Designing a minibinder for TsaC

The target is threonylcarbamoyl-AMP synthase TsaC, an enzyme that makes a precursor for tRNA modification. The site spans strands, loops and the edge of a helix, and it mixes nonpolar side chains with many lysines and arginines.

Target sequence: MIYLAQTDTTAGFLSKDYRELNRIKGRDEDKPCLITTSKFSELKTLVRVPDKFKNLVRRARKTTFLYPNLKAVRIVKECEHAQFLDIHGWLYSTSANLSGEKFDEIWAKSVADNIVDSEFKESASSRIYKISNKRIKKLR

Starting binder, 81 residues: GKQKAYEIFFDYGIGAAIISDLSKEQEEEFKKAFFKYMKEEIKKDPDLRKIKDPQDLFMEVFSRFMDEYKKKWEKKFGKKY

All structures and binding outcomes here are computed rather than measured. Each round edits the baseline, meaning the best design so far, and only a better variant replaces it. Residues belong to the binder unless marked as the target's.

Round 1. Would the Asp11Pro and Ile18Asn variant bind less well than the baseline?

Result: Yes, binding is predicted to weaken, and no reliable pose emerges. In the baseline, Asp11 only grazes target Pro32, while Ile18 rests against target Ile128 and Leu139. Proline may disturb the first helix, and polar asparagine probably suits that nonpolar patch poorly.

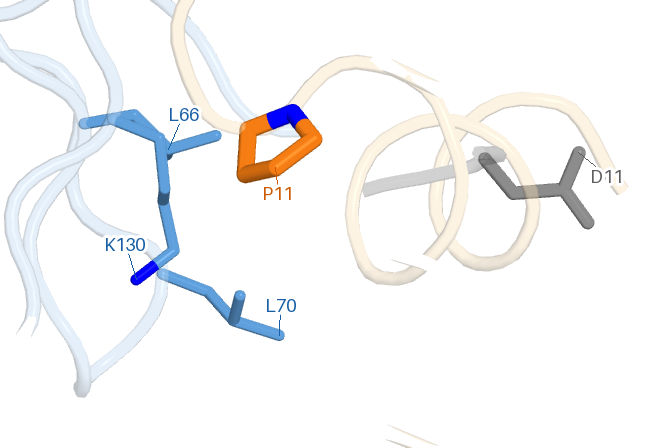
Asp11Pro overlaid on the baseline pose, with the old side chain gray, the new one orange, and target Leu66, Leu70 and Lys130 blue. Throughout, dashed lines are the polar contacts of just the one model drawn; the text goes by what most predictions agree on, which may be fewer bonds.

Round 2. Are Ile8Tyr and Asp21Asn together favourable for binding?

Result: No, they are predicted to be strongly unfavourable. Ile8 makes little contact, but the loop residue Asp21 forms a salt bridge with target Lys25 and hydrogen bonds with target Ser95 and Gly100. Losing its charge is a plausible cause, though the variant cannot be placed with confidence.

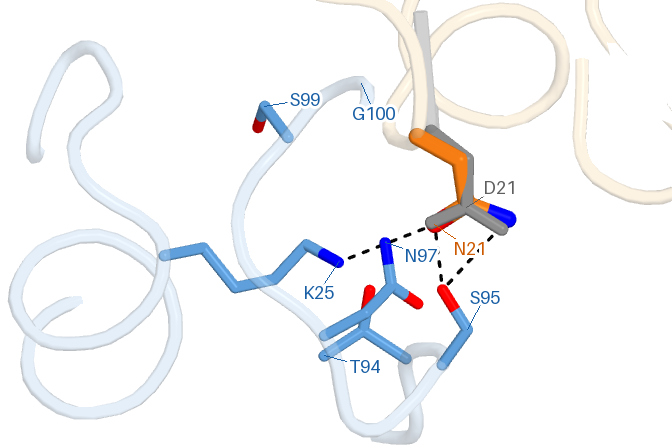
Asp21Asn with target Lys25, Ser95, Asn97 and Gly100.

Round 3. What is the expected outcome of Gln55Phe, Met66Glu and Tyr81Glu?

Result: Probably much diminished binding, with no dependable pose. In the fourth helix, phenylalanine cannot reproduce the hydrogen bond from Gln55 to target Lys130, and Glu66 would bring a charge near nonpolar target Leu139. The terminal Tyr81 only brushes target Arg140, but its replacement could also contribute.

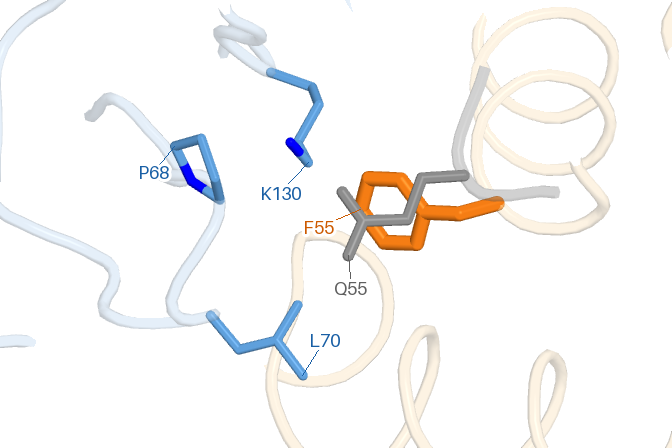
Gln55Phe overlaid on the baseline pose, with target Pro68, Leu70 and Lys130.

Round 4. Would the Ser23Gln and Ser63Tyr variant bind less well than the baseline?

Result: Yes, far less well by prediction, and its placement is uncertain. Ser23 lies in a loop at the fringe of the interface. Ser63, in the fourth helix, fits against target Lys137 and hydrogen-bonds to the backbone of target Lys138, a close approach that may leave no room for tyrosine.

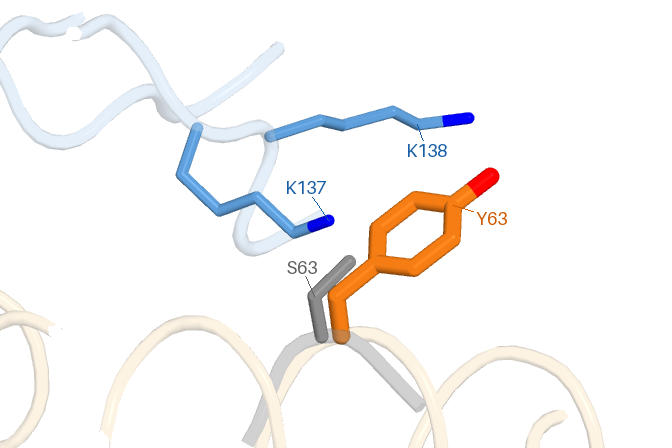
Ser63Tyr overlaid on the baseline pose, with target Lys137 and Lys138.

Round 5. Are Asp56Leu and Tyr81Asp together favourable for binding?

Result: No, they are computed to be very unfavourable, leaving the pose unresolved. Asp56 in the fourth helix forms a salt bridge with target Arg135, which leucine cannot do. A new acid near target Arg140 apparently fails to compensate.

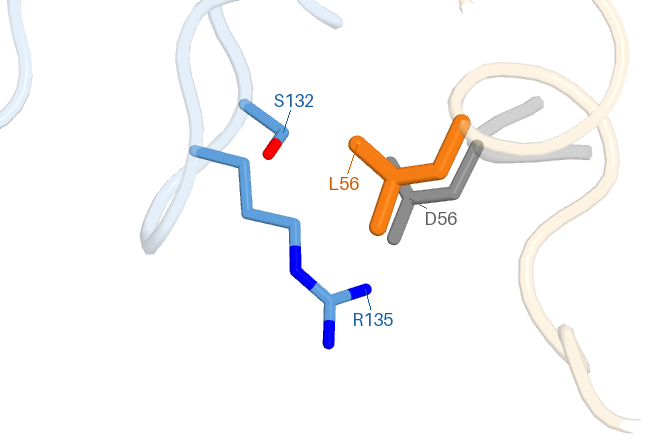
Asp56Leu overlaid on the baseline pose, with target Ser132 and Arg135.

Round 6. What is the expected outcome of Gln55Trp and Asp56Tyr?

Result: Probably much weaker binding, without a trustworthy pose. Two bulky rings replace the polar partners of target Lys130 and Arg135. Both crowding and the loss of charge could be responsible.

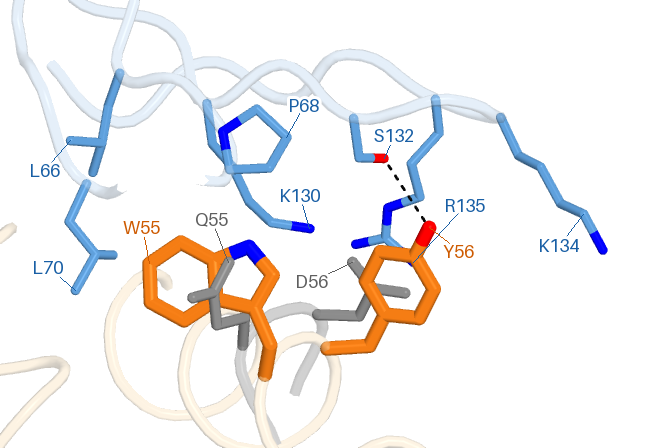
Gln55Trp and Asp56Tyr with target Pro68, Lys130, Ser132 and Arg135.

Round 7. Would the Ile8Tyr and Tyr81Leu variant bind less well than the baseline?

Result: No, it is predicted to bind far better, and both edits are carried forward. Tyr8 in the first helix lies against target Leu70, which isoleucine scarcely reaches. Leu81 makes a backbone hydrogen bond to target Arg140, perhaps because a smaller side chain lets the tail settle closer. Neither edit can be credited alone, but the presence of Tyr8 here points to Asp21Asn as the trouble in round 2.

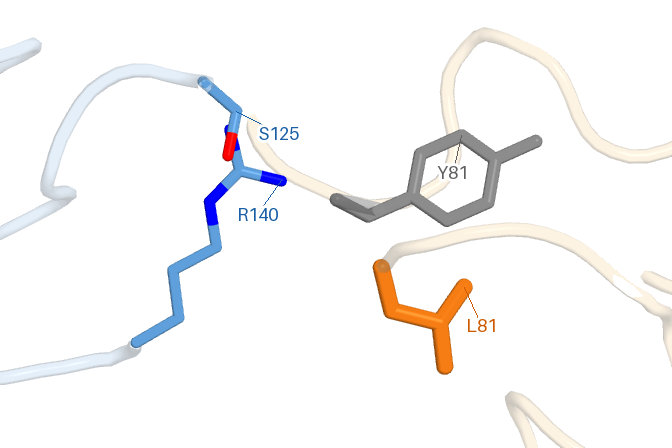
Tyr81Leu with target Ser125 and Arg140.

Round 8. Are Asp11Leu, Asp21His and Ser23Ala together favourable for binding?

Result: No, the prediction is strongly unfavourable, with no clear pose. Asp11 and Ser23 make only glancing contacts, whereas Asp21 now bonds to target Asn97 as well as its earlier partners. Histidine is larger and lacks the negative charge, so it probably disrupts this network.

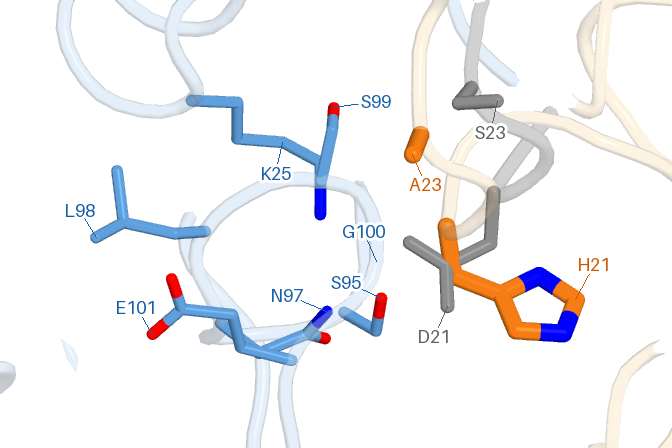
Asp21His and Ser23Ala with target Lys25, Ser95, Asn97 and Gly100.

Round 9. What is the expected outcome of Ala16Pro, Ile18Tyr and Ser63Asn?

Result: Probably a large loss of binding, and the variant has no reliable placement. Proline may distort the first helix where Ala16 meets target Pro32 and Cys33. The other two edits enlarge side chains that already sit against the target and may crowd it.

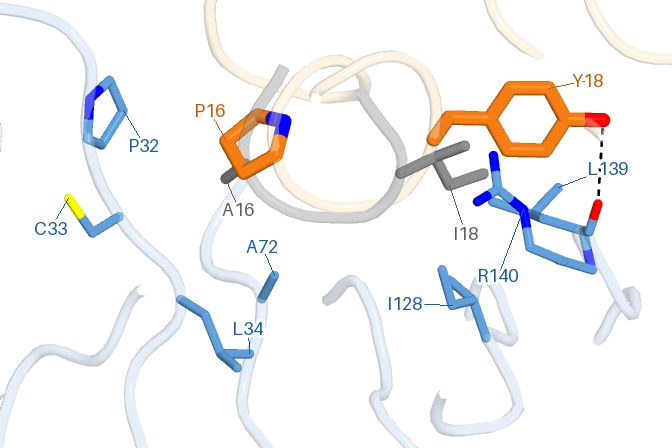
Ile18Tyr and Ala16Pro with target Pro32, Cys33, Ile128 and Leu139.

Round 10. Would the Phe9Val and Ala17His variant bind less well than the baseline?

Result: Yes, predicted binding falls. Val9 loses a faint contact with target Leu70, and His17 meets target Pro32, Cys33 and Ala72 instead of target Ile128. Despite gains elsewhere, Ala16 leaves target Cys33, and the loop loses hydrogen bonds to target Arg27 and Asn97. The histidine ring may be displacing its neighbours.

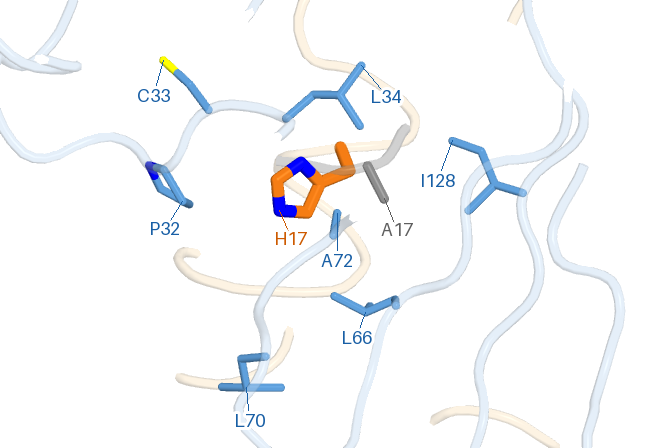
Ala17His with target Pro32, Cys33, Ala72 and Ile128.

Round 11. Are Ser20Glu and Glu60Trp together favourable for binding?

Result: No, they are modelled as unfavourable. In the loop, Glu20 keeps the backbone bond to target Arg27, adds a salt bridge to it and hydrogen-bonds to target Thr94. Trp60 in the fourth helix, however, trades a salt bridge with target Lys137 for simple packing. That loss may outweigh the gains.

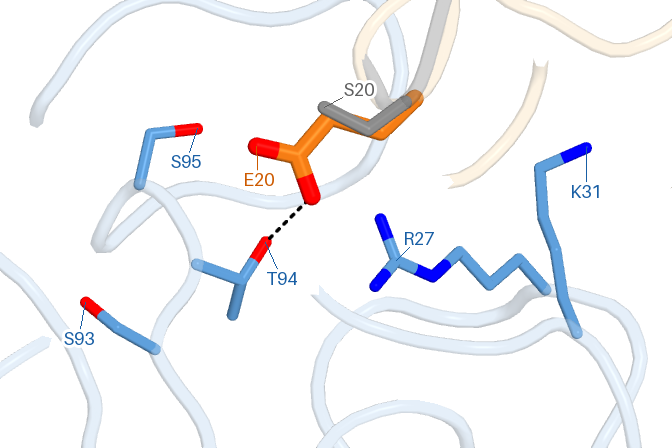
Ser20Glu with target Arg27 and Thr94.

Round 12. What is the expected outcome of Glu27Lys, Met59Tyr and Lys79Leu?

Result: Probably sharply diminished binding. In the second helix, Lys27 exchanges a salt bridge with target Lys31 for a hydrogen bond to target Ser99. Tyr59 keeps methionine's partners, while Leu79 loses touch with target Gly100. The binder shifts, pulling Tyr8, Tyr12 and Ala16 off target Leu70, Pro32 and Cys33 respectively, possibly because the two lysines repel.

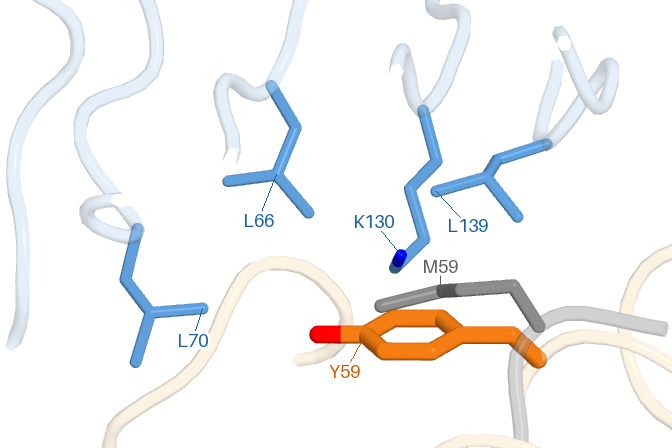
Met59Tyr with target Leu66, Leu70, Lys130 and Leu139.

Round 13. Would the Ser23Asn and Ser63Glu variant bind less well than the baseline?

Result: Yes, it is expected to bind far less well. Asn23 reaches target Ser99 and Glu63 pairs with target Lys137, but the bond to the backbone of target Lys138 disappears. Gln55 and Asp56 also lose their polar links, suggesting that the longer side chain at 63 nudges the fourth helix away.

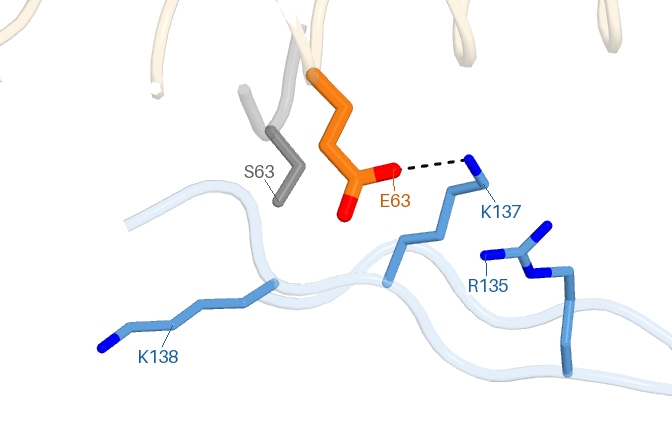
Ser63Glu with target Arg135, Lys137 and Lys138.

Round 14. Are Ser23Ala and Glu60Asp together favourable for binding?

Result: No, they are predicted to be highly unfavourable, with no convincing pose. Aspartate keeps the charge of Glu60 but may be too short to reach target Lys137. Ser23 could also matter for loop shape, since every variant so far that replaces it fares much worse, though always alongside other edits.

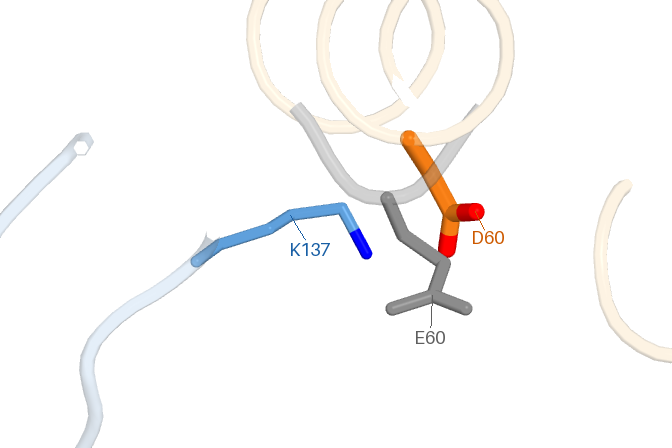
Glu60Asp with target Lys137.

Round 15. What is the expected outcome of Leu22Thr and Met59Tyr?

Result: Probably improved binding, and both edits join the baseline. In the loop, Thr22 turns a light touch on target Ser99 into a backbone hydrogen bond. In the fourth helix, Tyr59 retains target Leu66, Lys130 and Leu139 and adds target Leu70, so its ring may cover this patch more fully. The loss in round 12 therefore probably stems from the accompanying edits.

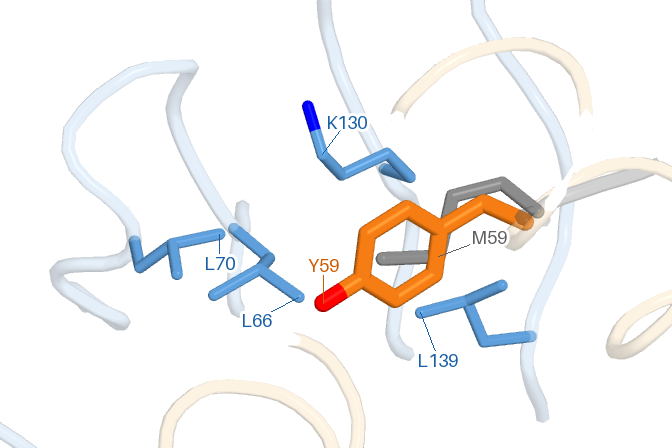
Met59Tyr with target Leu66, Leu70, Lys130 and Leu139.

Round 16. Would the Ala17Ile, Thr22Leu and Asp67Lys variant bind less well than the baseline?

Result: No, it is predicted to bind better, and all three edits are kept. Ile17 touches target Ile128, as alanine does. Restoring Leu22 gives up the bond to target Ser99, and position 67 has no lasting contact before or after. Isoleucine may fill space better, but the contacts do not explain the gain.

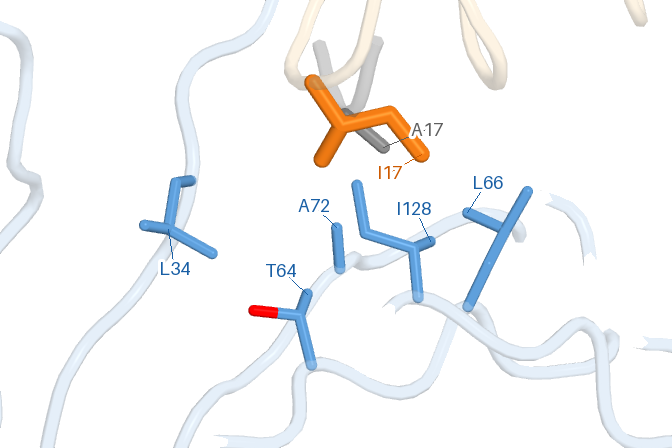
Ala17Ile with target Leu34, Leu66, Ala72 and Ile128.

Round 17. Are Ile17Leu and Asp56Glu together favourable for binding?

Result: No, they are computed to be unfavourable. Leu17 adds contacts with target Leu34 and Ala72, but Ala16 parts from target Cys33 and Ser20 loses its bond to target Arg27. Glu56 keeps the salt bridge with target Arg135 while losing the packing against it and a hydrogen bond to target Ser132. Side-chain shape seems to matter at one or both positions.

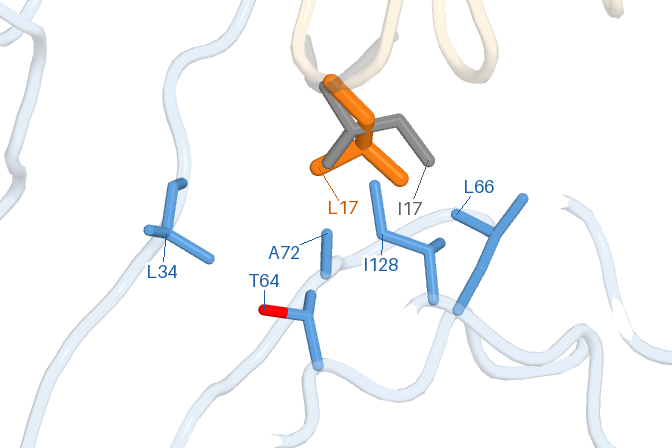
Ile17Leu with target Leu34, Ala72 and Ile128.

The best design is that of round 16, which is predicted to bind far better than the start and has a confidently modelled interface. It carries Ile8Tyr, Ala17Ile, Met59Tyr, Asp67Lys and Tyr81Leu.

Final sequence: GKQKAYEYFFDYGIGAIIISDLSKEQEEEFKKAFFKYMKEEIKKDPDLRKIKDPQDLFYEVFSRFMKEYKKKWEKKFGKKL

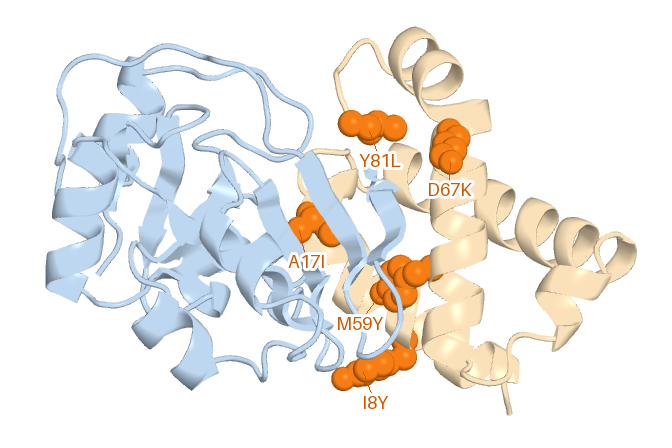
The whole final complex, with the target pale blue, the binder pale orange and the side chains that differ from the start as orange spheres.

Because the edits come in groups, what this target wants at any one position is an inference. The predictions favour aromatic rings at binder positions 8 and 59 against the target's leucines, a small residue at 16, and isoleucines at 17 and 18 against target Ile128 and Leu139. At 81 they favour leucine, whose backbone reaches target Arg140.

Around that packing, they favour acids of the right length facing the target's positive charges: Asp21 for target Lys25, Glu27 for target Lys31, Asp56 for target Arg135 and Glu60 for target Lys137. They also favour keeping Gln55 and the small Ser63 for hydrogen bonding, and possibly Ser23 for loop shape. They weigh against prolines in the first helix, removing or reversing those acidic charges, and larger side chains that gain a local contact at the expense of their neighbours.